# Side-chain changes in a minibinder against a DUF2533 protein

The target was a DUF2533 domain-containing protein from Bacillaceae.

Target sequence: MSVHKEISKHSNKQNQLVQQFMILDEQREKAIDEAVQLCSAGKPFTTDHINQVTNEINVLARRGVVPQRKLVTTEMVEEYVARLK

Starting minibinder: SELDDVEAMVNKTRRTIKGSEKAGEAYELIERIERVISLLRIKIKEYGEGAPIVEALLIILYALANQLLPELVAVIIYDREKKHPRRQ

Modelled complex:
């Protein structure tokens, strides 16, 4: 087996991790938007879905090409919404 | 096929980072990758796919591709944090 083919296997694996990250990060962004929308409307909300997705991203981050993302608290959502007003 | 696959990844990366203010290093890597692909196509035509120069250039190509992936992730994160800076 040639040397470049061993390197290409690594590249393909890393690219798969990056593609998974892109999907998860979009899902996280949508979950944050939902929580912000509820908070802005004065309705009950949680950050449970945001943090489910954040934890999935952080599993990928063990590989080093994907950085860790912070968990989101309800206080962080409330602070963000307060600044928008 | 290998070259086509790397070109496809580069084209997707260009689309993803288009307009990002933090994309400079990713664009530099993309330009290097594109130059290596162009050289590879010439050397494959001249010497064949199994030639030592082709193998050496393929090693360089994948090393550059491996450098590009962290830069892409960094651009994505930067753009999300700039859009929503108070979500730390």
């Amino acid at each position: 087996m040639s040397v470049h083919k061993e390197i290409s296997k690594h590249s393909n694996k890393q690219n798969q991790l990056v593609q998974q990250f892109m999907i998860l990060d979009e899902q996280r962004e949508k979950a944050i938007d939902e929580a912000v929308q509820l908070c802005s409307a004065g309705k009950p909300f949680t950050t449970d879905h945001i943090n489910q997705v954040t934890n999935e991203i952080n599993v990928l981050a063990r590989r080093g090409v994907v950085p860790q993302r912070k968990l989101v608290t309800t206080e962080m959502v409330e602070e963000y919404v307060a600044r928008l007003k | 096929s290998e070259l086509d696959d790397v070109e496809a990844m580069v084209n997707k990366t260009r689309r993803t980072i288009k307009g990002s203010e933090k994309a400079g290093e990713a664009y530099e890597l993309i330009e290097r990758i594109e130059r290596v692909i162009s050289l590879l196509r010439i050397k494959i035509k001249e010497y064949g796919e199994g030639a030592p120069i082709v193998e050496a250039l393929l090693i360089i190509l994948y090393a550059l591709a491996n450098q590009l992936l962290p830069e892409l992730v960094a651009v994505i994160i930067y753009d999300r944090e700039k859009k929503h800076p108070r979500r730390q």

All the structures and binding outcomes described here were computed, and none was measured at the bench.

## 1. Met9 to Arg

Changing the binder's Met9 to Arg, in helix 1, made the modelled interaction stronger than that of the starting design. The methionine had only grazed the target's Asn15. The arginine lay against that residue and also hydrogen-bonded to the target's Ser11 and Asn12. This stretch of target helix is polar, so a long side chain ending in hydrogen-bond donors probably suited it better than a thioether. The mutant became the incumbent.

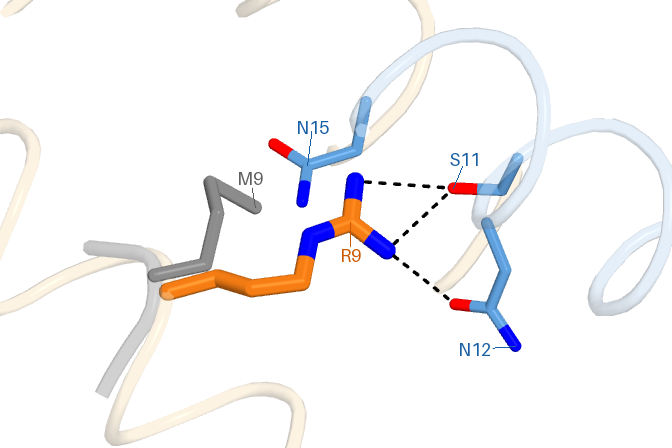
Met9 to Arg, with the old side chain in gray, the new one in orange, and the target's Ser11, Asn12 and Asn15 in blue. Dashes in these pictures mark polar contacts in a single prediction; only those that persist from model to model count as bonds in the text.

## 2. Ile77 to Tyr

With Ile77 to Tyr, in the binder's helix 3, the modelled interaction became far weaker. The isoleucine had rested on a nonpolar patch formed by the target's Phe21 and Pro67. The mutant could not be placed reliably on the target, which left no new contacts to inspect. A plausible reading is that a longer, rigid ring with a polar tip did not fit where a compact aliphatic group had. The incumbent kept Ile77.

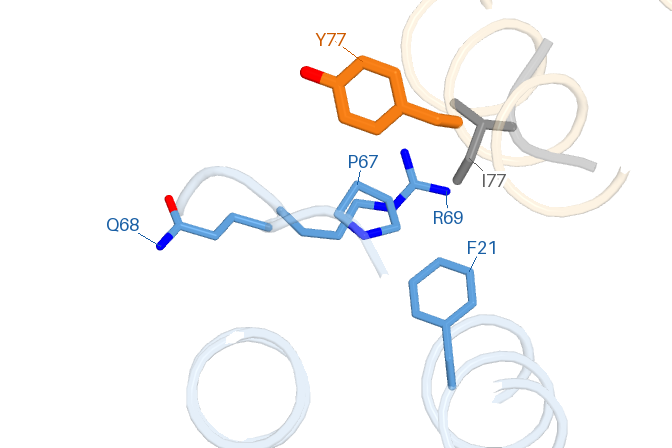
Ile77 to Tyr, with the target's Phe21, Pro67, Gln68 and Arg69.

## 3. Tyr62 to Asp and Ile77 to Trp

This mutant combined Tyr62 to Asp with Ile77 to Trp, both in helix 3, and its modelled interaction was much weaker than the incumbent's. The binder's Tyr62 had covered the target's His4, Ile7 and Ser8, a surface that a short, charged aspartate would be unlikely to cover as well. Tryptophan again brought a large ring to the position facing the target's Phe21 and Pro67. No dependable arrangement of the complex emerged, and either change could have been responsible. Neither was kept.

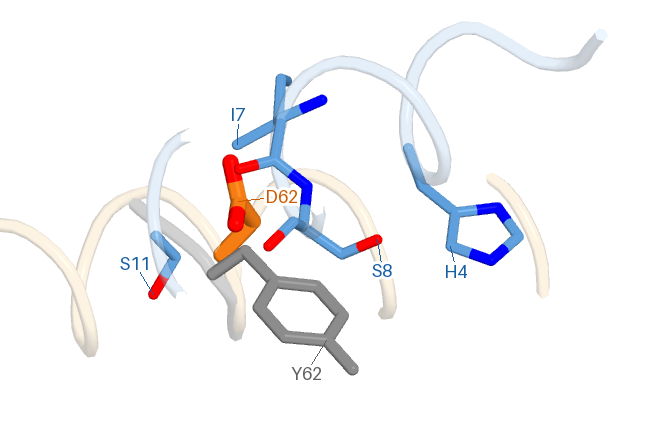
Tyr62 to Asp, superimposed on the incumbent's pose, with the target's His4, Ile7, Ser8 and Ser11.

## 4. Glu2 to Trp and Arg87 to Tyr

Glu2 to Trp in helix 1, together with Arg87 to Tyr in the binder's C-terminal loop, weakened the modelled interaction. At position 2, a hydrogen bond to the target's His4 gave way to simple packing. Arg87 had formed a salt bridge with the target's Glu29 and touched Ile32, but it also sat near the like charges of the target's Arg28 and Arg69. Tyrosine instead lay against the target's Ile32, Val72 and Met76, with hydrogen bonds involving backbone atoms to Arg28, Lys70 and Met76.

The binder also shifted as a whole. Helix 3 picked up contacts with the target's Val3, Glu6 and Ile7, while the binder's Arg9 let go of the target's Ser11 and Asn15, and the binder's Lys12 lost its hydrogen bond to the target's Gln19. The losses along helix 1 may have outweighed the new packing, though the two changes could not be judged separately. The incumbent stood.

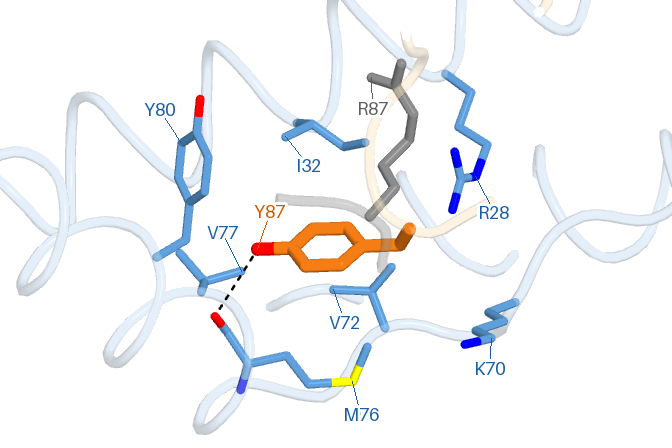
Arg87 to Tyr, with the target's Arg28, Ile32, Lys70, Val72, Met76, Val77 and Tyr80.

## 5. Ala63 to Tyr and Ile77 to Lys

When Ala63 to Tyr was paired with Ile77 to Lys in helix 3, the modelled interaction weakened sharply. Ala63 had made only glancing contact with the target's Ile7, and may have had little room to grow. Lysine put a charge opposite the target's nonpolar Phe21 and Pro67, where shedding its water would be costly. Both explanations are inferences, because the prediction did not settle on a binding mode. The pair was discarded.

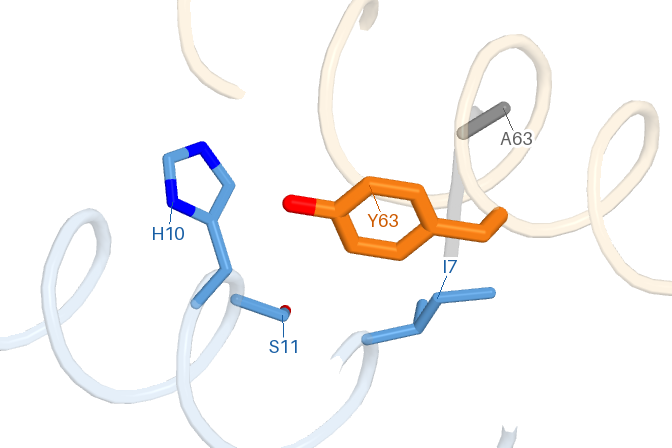
Ala63 to Tyr, with the target's Ile7, His10 and Ser11.

## 6. Arg80 to Glu and Pro85 to Val

Arg80 to Glu in helix 3 and Pro85 to Val in the loop gave a far weaker modelled interaction. The binder's Arg80 had formed salt bridges with the target's Asp25 and Glu26, hydrogen-bonded to the Asp25 backbone and leaned on Glu29. Pro85 had merely brushed the target's Tyr80 and Arg83. Turning a carboxylate toward that acidic cluster was the likelier problem, although losing the proline could also have loosened the loop. The mutant yielded no trustworthy complex, and the incumbent remained.

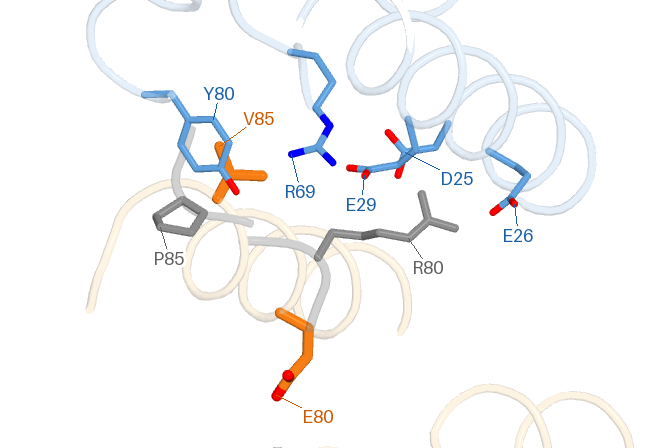
Arg80 to Glu and Pro85 to Val, overlaid on the incumbent's pose, with the target's Asp25, Glu26, Glu29, Arg69 and Tyr80.

## 7. Leu69 to Thr and Pro70 to Asp

Neighbouring changes in the middle of helix 3, Leu69 to Thr and Pro70 to Asp, greatly weakened the modelled interaction. Leu69 had nestled among the target's Gln14, Asn15 and Val18, while Pro70 met Val65 in a target loop. Where the mutant would sit was left uncertain. Both replacements were more polar and probably gave up nonpolar packing at the centre of the interface, but their shares of the damage were unknown. Neither went forward.

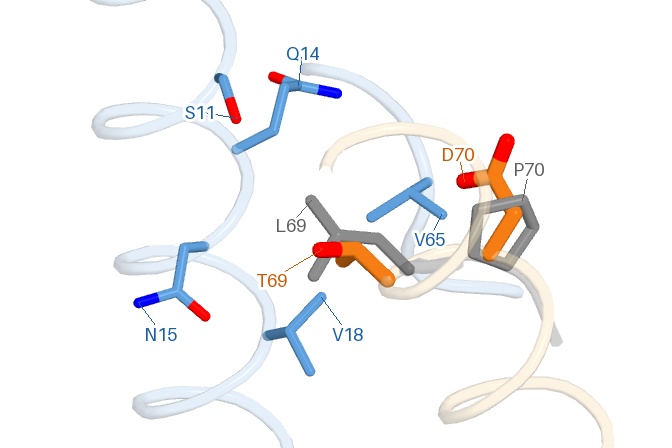
Leu69 to Thr and Pro70 to Asp, placed on the incumbent's pose, with the target's Ser11, Gln14, Asn15, Val18 and Val65.

## 8. Ala63 to Phe

On its own, Ala63 to Phe left the modelled interaction far weaker. The alanine's marginal contact with the target's Ile7 could hardly explain so large an effect, and there was no credible docked structure to consult. The ring may have crowded the binder's own helices or displaced neighbours that faced the target. That would also fit the earlier mutant carrying tyrosine here. Ala63 stayed.

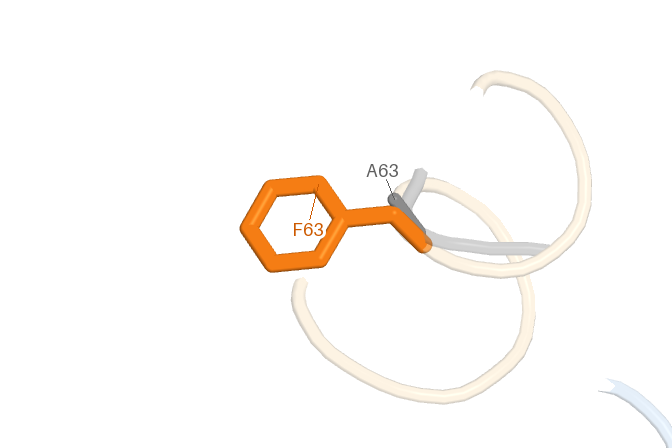
Ala63 to Phe, superimposed on the incumbent's pose, with no target residue near enough to be drawn.

## 9. Leu58 to Gln

After Leu58 to Gln, early in helix 3, the modelled interaction was much weaker. The leucine had lain against the target's His4, a residue also engaged by the binder's Glu2, Glu55, Ile59 and Tyr62. Glutamine is similar in size but polar, so the result suggested a need for nonpolar surface here. With the mutant's placement unresolved, that remained a guess, and the incumbent kept its leucine.

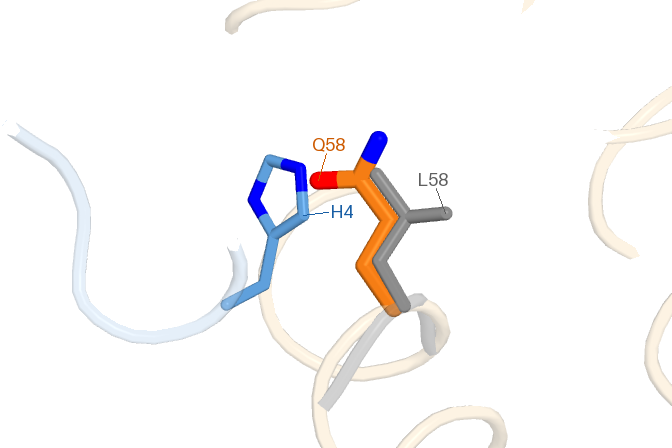
Leu58 to Gln, overlaid on the incumbent's pose, beside the target's His4.

## 10. Arg87 to Phe

Arg87 to Phe, in the C-terminal loop, strengthened the modelled interaction. The binder gave up its salt bridge to the target's Glu29, but also removed a positive charge from beside the target's Arg28 and Arg69. The phenyl ring settled among the target's Ile32, Val72, Met76, Val77 and Tyr80, and the residue's backbone hydrogen-bonded to Arg28.

Nearby, the binder's Lys83 gained a salt bridge to the target's Asp33 and a backbone hydrogen bond to Tyr80, and the binder's His84 came against the target's Ile32. Filling a hydrophobic pocket, with these added contacts, was apparently worth more than the old ion pair. This mutant became the incumbent, carrying Arg9 and Phe87.

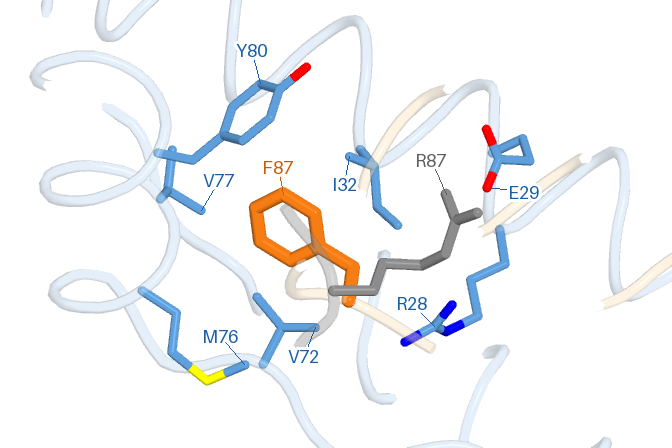
Arg87 to Phe, with the target's Arg28, Glu29, Ile32, Val72, Met76, Val77 and Tyr80.

## 11. Leu69 to Tyr

The Leu69 to Tyr mutant had a far weaker modelled interaction than the new incumbent. Leucine had fitted against the target's Gln14, Asn15 and Val18, whereas the tyrosine version found no well-defined position. The ring was probably too bulky for the space between the helices. Together with the earlier threonine double mutant, this suggested that the site preferred leucine's shape and nonpolar character, and leucine was retained.

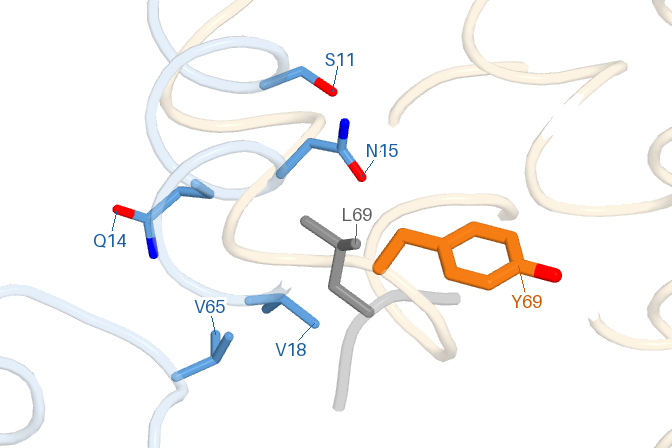
Leu69 to Tyr, placed on the incumbent's pose, with the target's Ser11, Gln14, Asn15, Val18 and Val65.

## 12. Glu2 to Tyr

Glu2 to Tyr, at the start of helix 1, produced a large weakening of the modelled interaction. The glutamate's hydrogen bond to the target's His4 disappeared, and the tyrosine only skimmed Ser8. Elsewhere, the binder's Glu55 lost its hydrogen bond to the His4 backbone, and its Ile59 and Lys12 lost their packing against the target's Val3 and Gln19, respectively. A new contact between the binder's Arg80 and the target's Arg69 did not compensate.

Both aromatic replacements at position 2 thus came with a lost bond to His4 and losses further away, hinting that glutamate helped hold this end in register. The change was dropped.

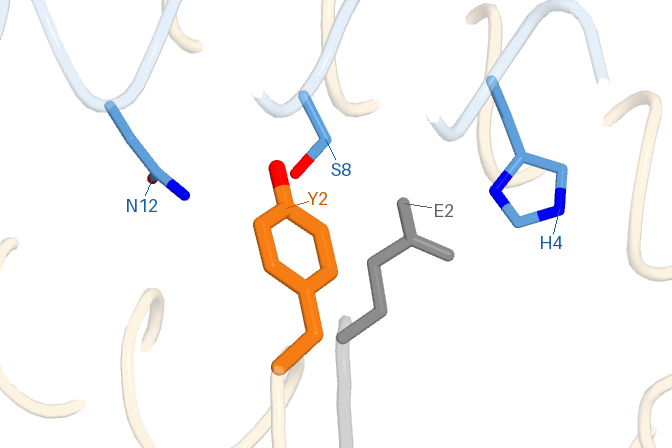
Glu2 to Tyr, with the target's His4, Ser8 and Asn12.

## 13. Thr16 to Val and Arg86 to Gly

With Thr16 to Val in helix 1 and Arg86 to Gly in the loop, the modelled interaction grew stronger. Valine kept threonine's contact with the target's Met22 while exchanging a hydroxyl for a methyl, a reasonable match for methionine. Arg86 had rested against the target's Arg83, bringing like charges together. Glycine removed that pairing and made a backbone hydrogen bond to the target's Lys70, perhaps aided by its flexibility. Either change, or both, could have supplied the gain, and both entered the incumbent.

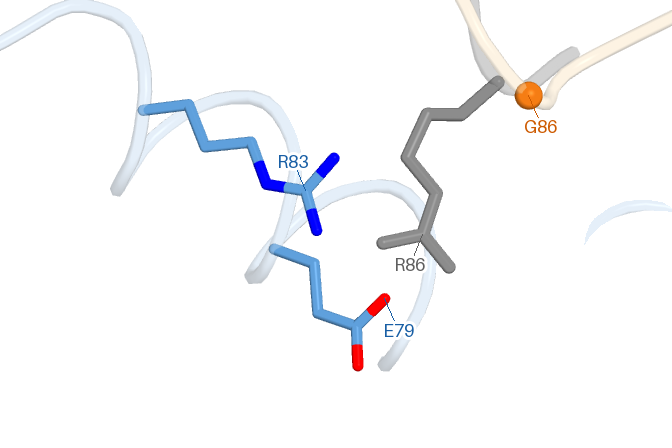
Arg86 to Gly, with the target's Glu79 and Arg83.

## 14. Val10 to Ala

Val10 to Ala, in helix 1, left the modelled interaction essentially unchanged. Neither side chain made a persistent contact with the target, so trimming this position apparently took nothing from the interface. The incumbent continued with Val10.

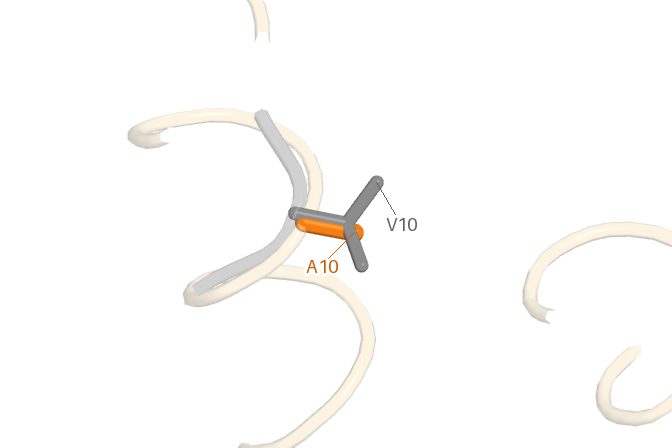
Val10 to Ala, with no target residue close enough to appear.

## 15. Phe87 to Leu

Following Phe87 to Leu in the loop, the modelled interaction held about level. Leucine preserved the backbone hydrogen bond to the target's Arg28 and the packing with Ile32, Met76 and Tyr80, but not that with Val72 and Val77. The binder's Gln88 lost a hydrogen bond to the target's Arg69, while its Glu55 gained one to the backbone of the target's Val3. The pocket therefore seemed to accept a sizeable hydrophobic group without requiring a ring. Phe87 remained in the incumbent.

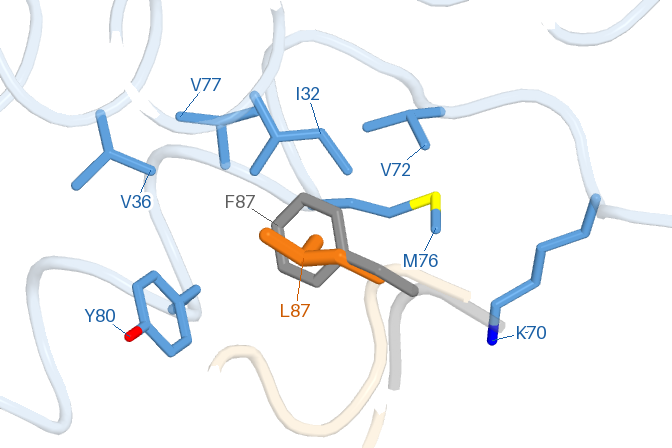
Phe87 to Leu, with the target's Ile32, Val36, Lys70, Val72, Met76, Val77 and Tyr80.

## 16. Leu72 to Ala

Shortening the binder's Leu72 to Ala, in helix 3, made the modelled interaction weaker. The leucine had been in light contact with the target's Val18 and Met22, and alanine reached neither consistently. The binder's Glu55 gained a hydrogen bond to the target's Val3 backbone and its Tyr62 met the target's Ser11, but these did not make up the difference. Leu72 may have sheltered the edge of the hydrophobic interface or supported neighbouring side chains, and it was kept.

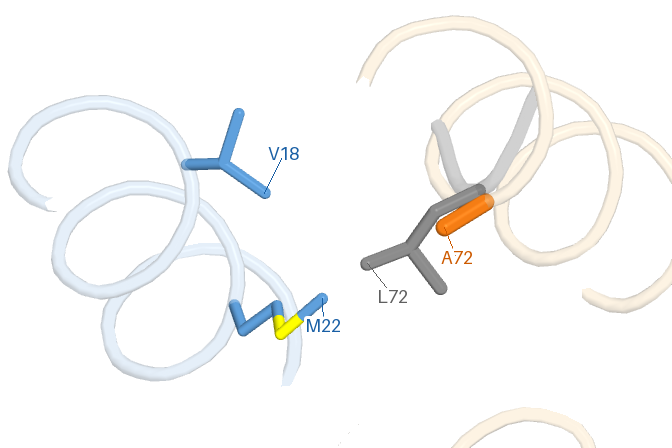
Leu72 to Ala, with the target's Val18 and Met22.

## 17. Gln88 to Ser

Gln88 to Ser, at the binder's C terminus, made no appreciable difference to the modelled interaction. Serine lost the glutamine's hydrogen bond to the target's Arg69 but kept the main-chain pairing with Lys70. The lost bond probably contributed little, as is common where water competes at a chain end. The incumbent was unchanged.

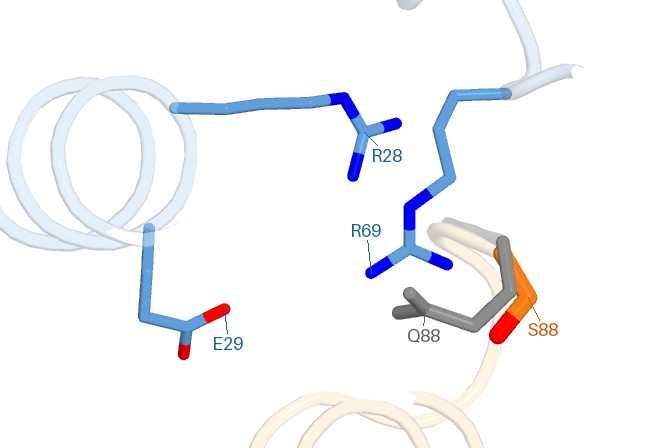
Gln88 to Ser, with the target's Arg28, Glu29 and Arg69.

## The resulting design and what the target wants

The best design overall was mutant 13, which carried Met9 to Arg, Thr16 to Val, Arg86 to Gly and Arg87 to Phe. Its modelled interaction was far stronger than the starting design's, and its interface was predicted with confidence.

Final sequence: SELDDVEARVNKTRRVIKGSEKAGEAYELIERIERVISLLRIKIKEYGEGAPIVEALLIILYALANQLLPELVAVIIYDREKKHPGFQ

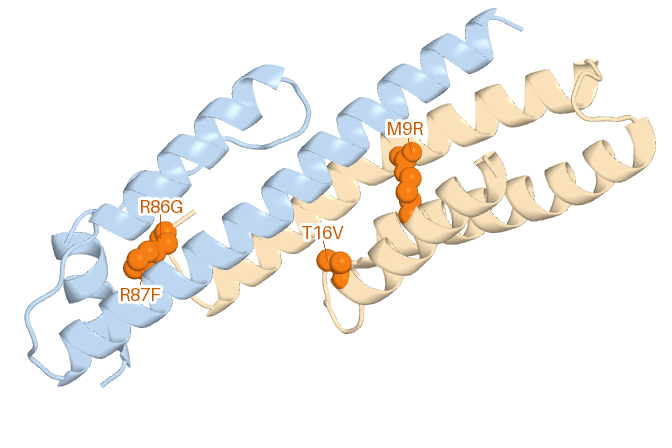
The whole final complex, with the target in pale blue, the binder in pale orange and the side chains that differ from the start as orange spheres.

The predictions favored a largely nonpolar face on binder helix 3. Leu58, Ile59 and Tyr62 gathered around the target's His4 and Ile7. Further along, Leu69, Pro70, Val73, Ile76 and Ile77 covered the surface around the target's Val18, Phe21, Met22, Val65 and Pro67, with the binder's Leu72 at the margin.

Around that face, they favored polar groups with specific partners: Glu2 and Glu55 for the target's His4, Arg9 for its Ser11 and Asn12, Lys12 for its Gln19, Arg80 for its Asp25 and Glu26, and Lys83 for its Asp33. In the binder's loop, phenylalanine or leucine at position 87 suited the target's pocket around Ile32, Met76 and Tyr80. Val16 and Gly86 were favored as a pair, while binder positions 10 and 88 tolerated the smaller residues tried.

The predictions disfavored the aromatic replacements tried at binder positions 2, 63, 69 and 77, a polar glutamine at 58 and truncation at 72. On the less direct evidence of paired changes, they also argued against introducing acids at 62, 70 or 80, or lysine at 77. Positive charge appeared to serve the binder opposite the target's acidic and neutral polar residues, and was better kept out of positions 86 and 87, beside the target's own arginines.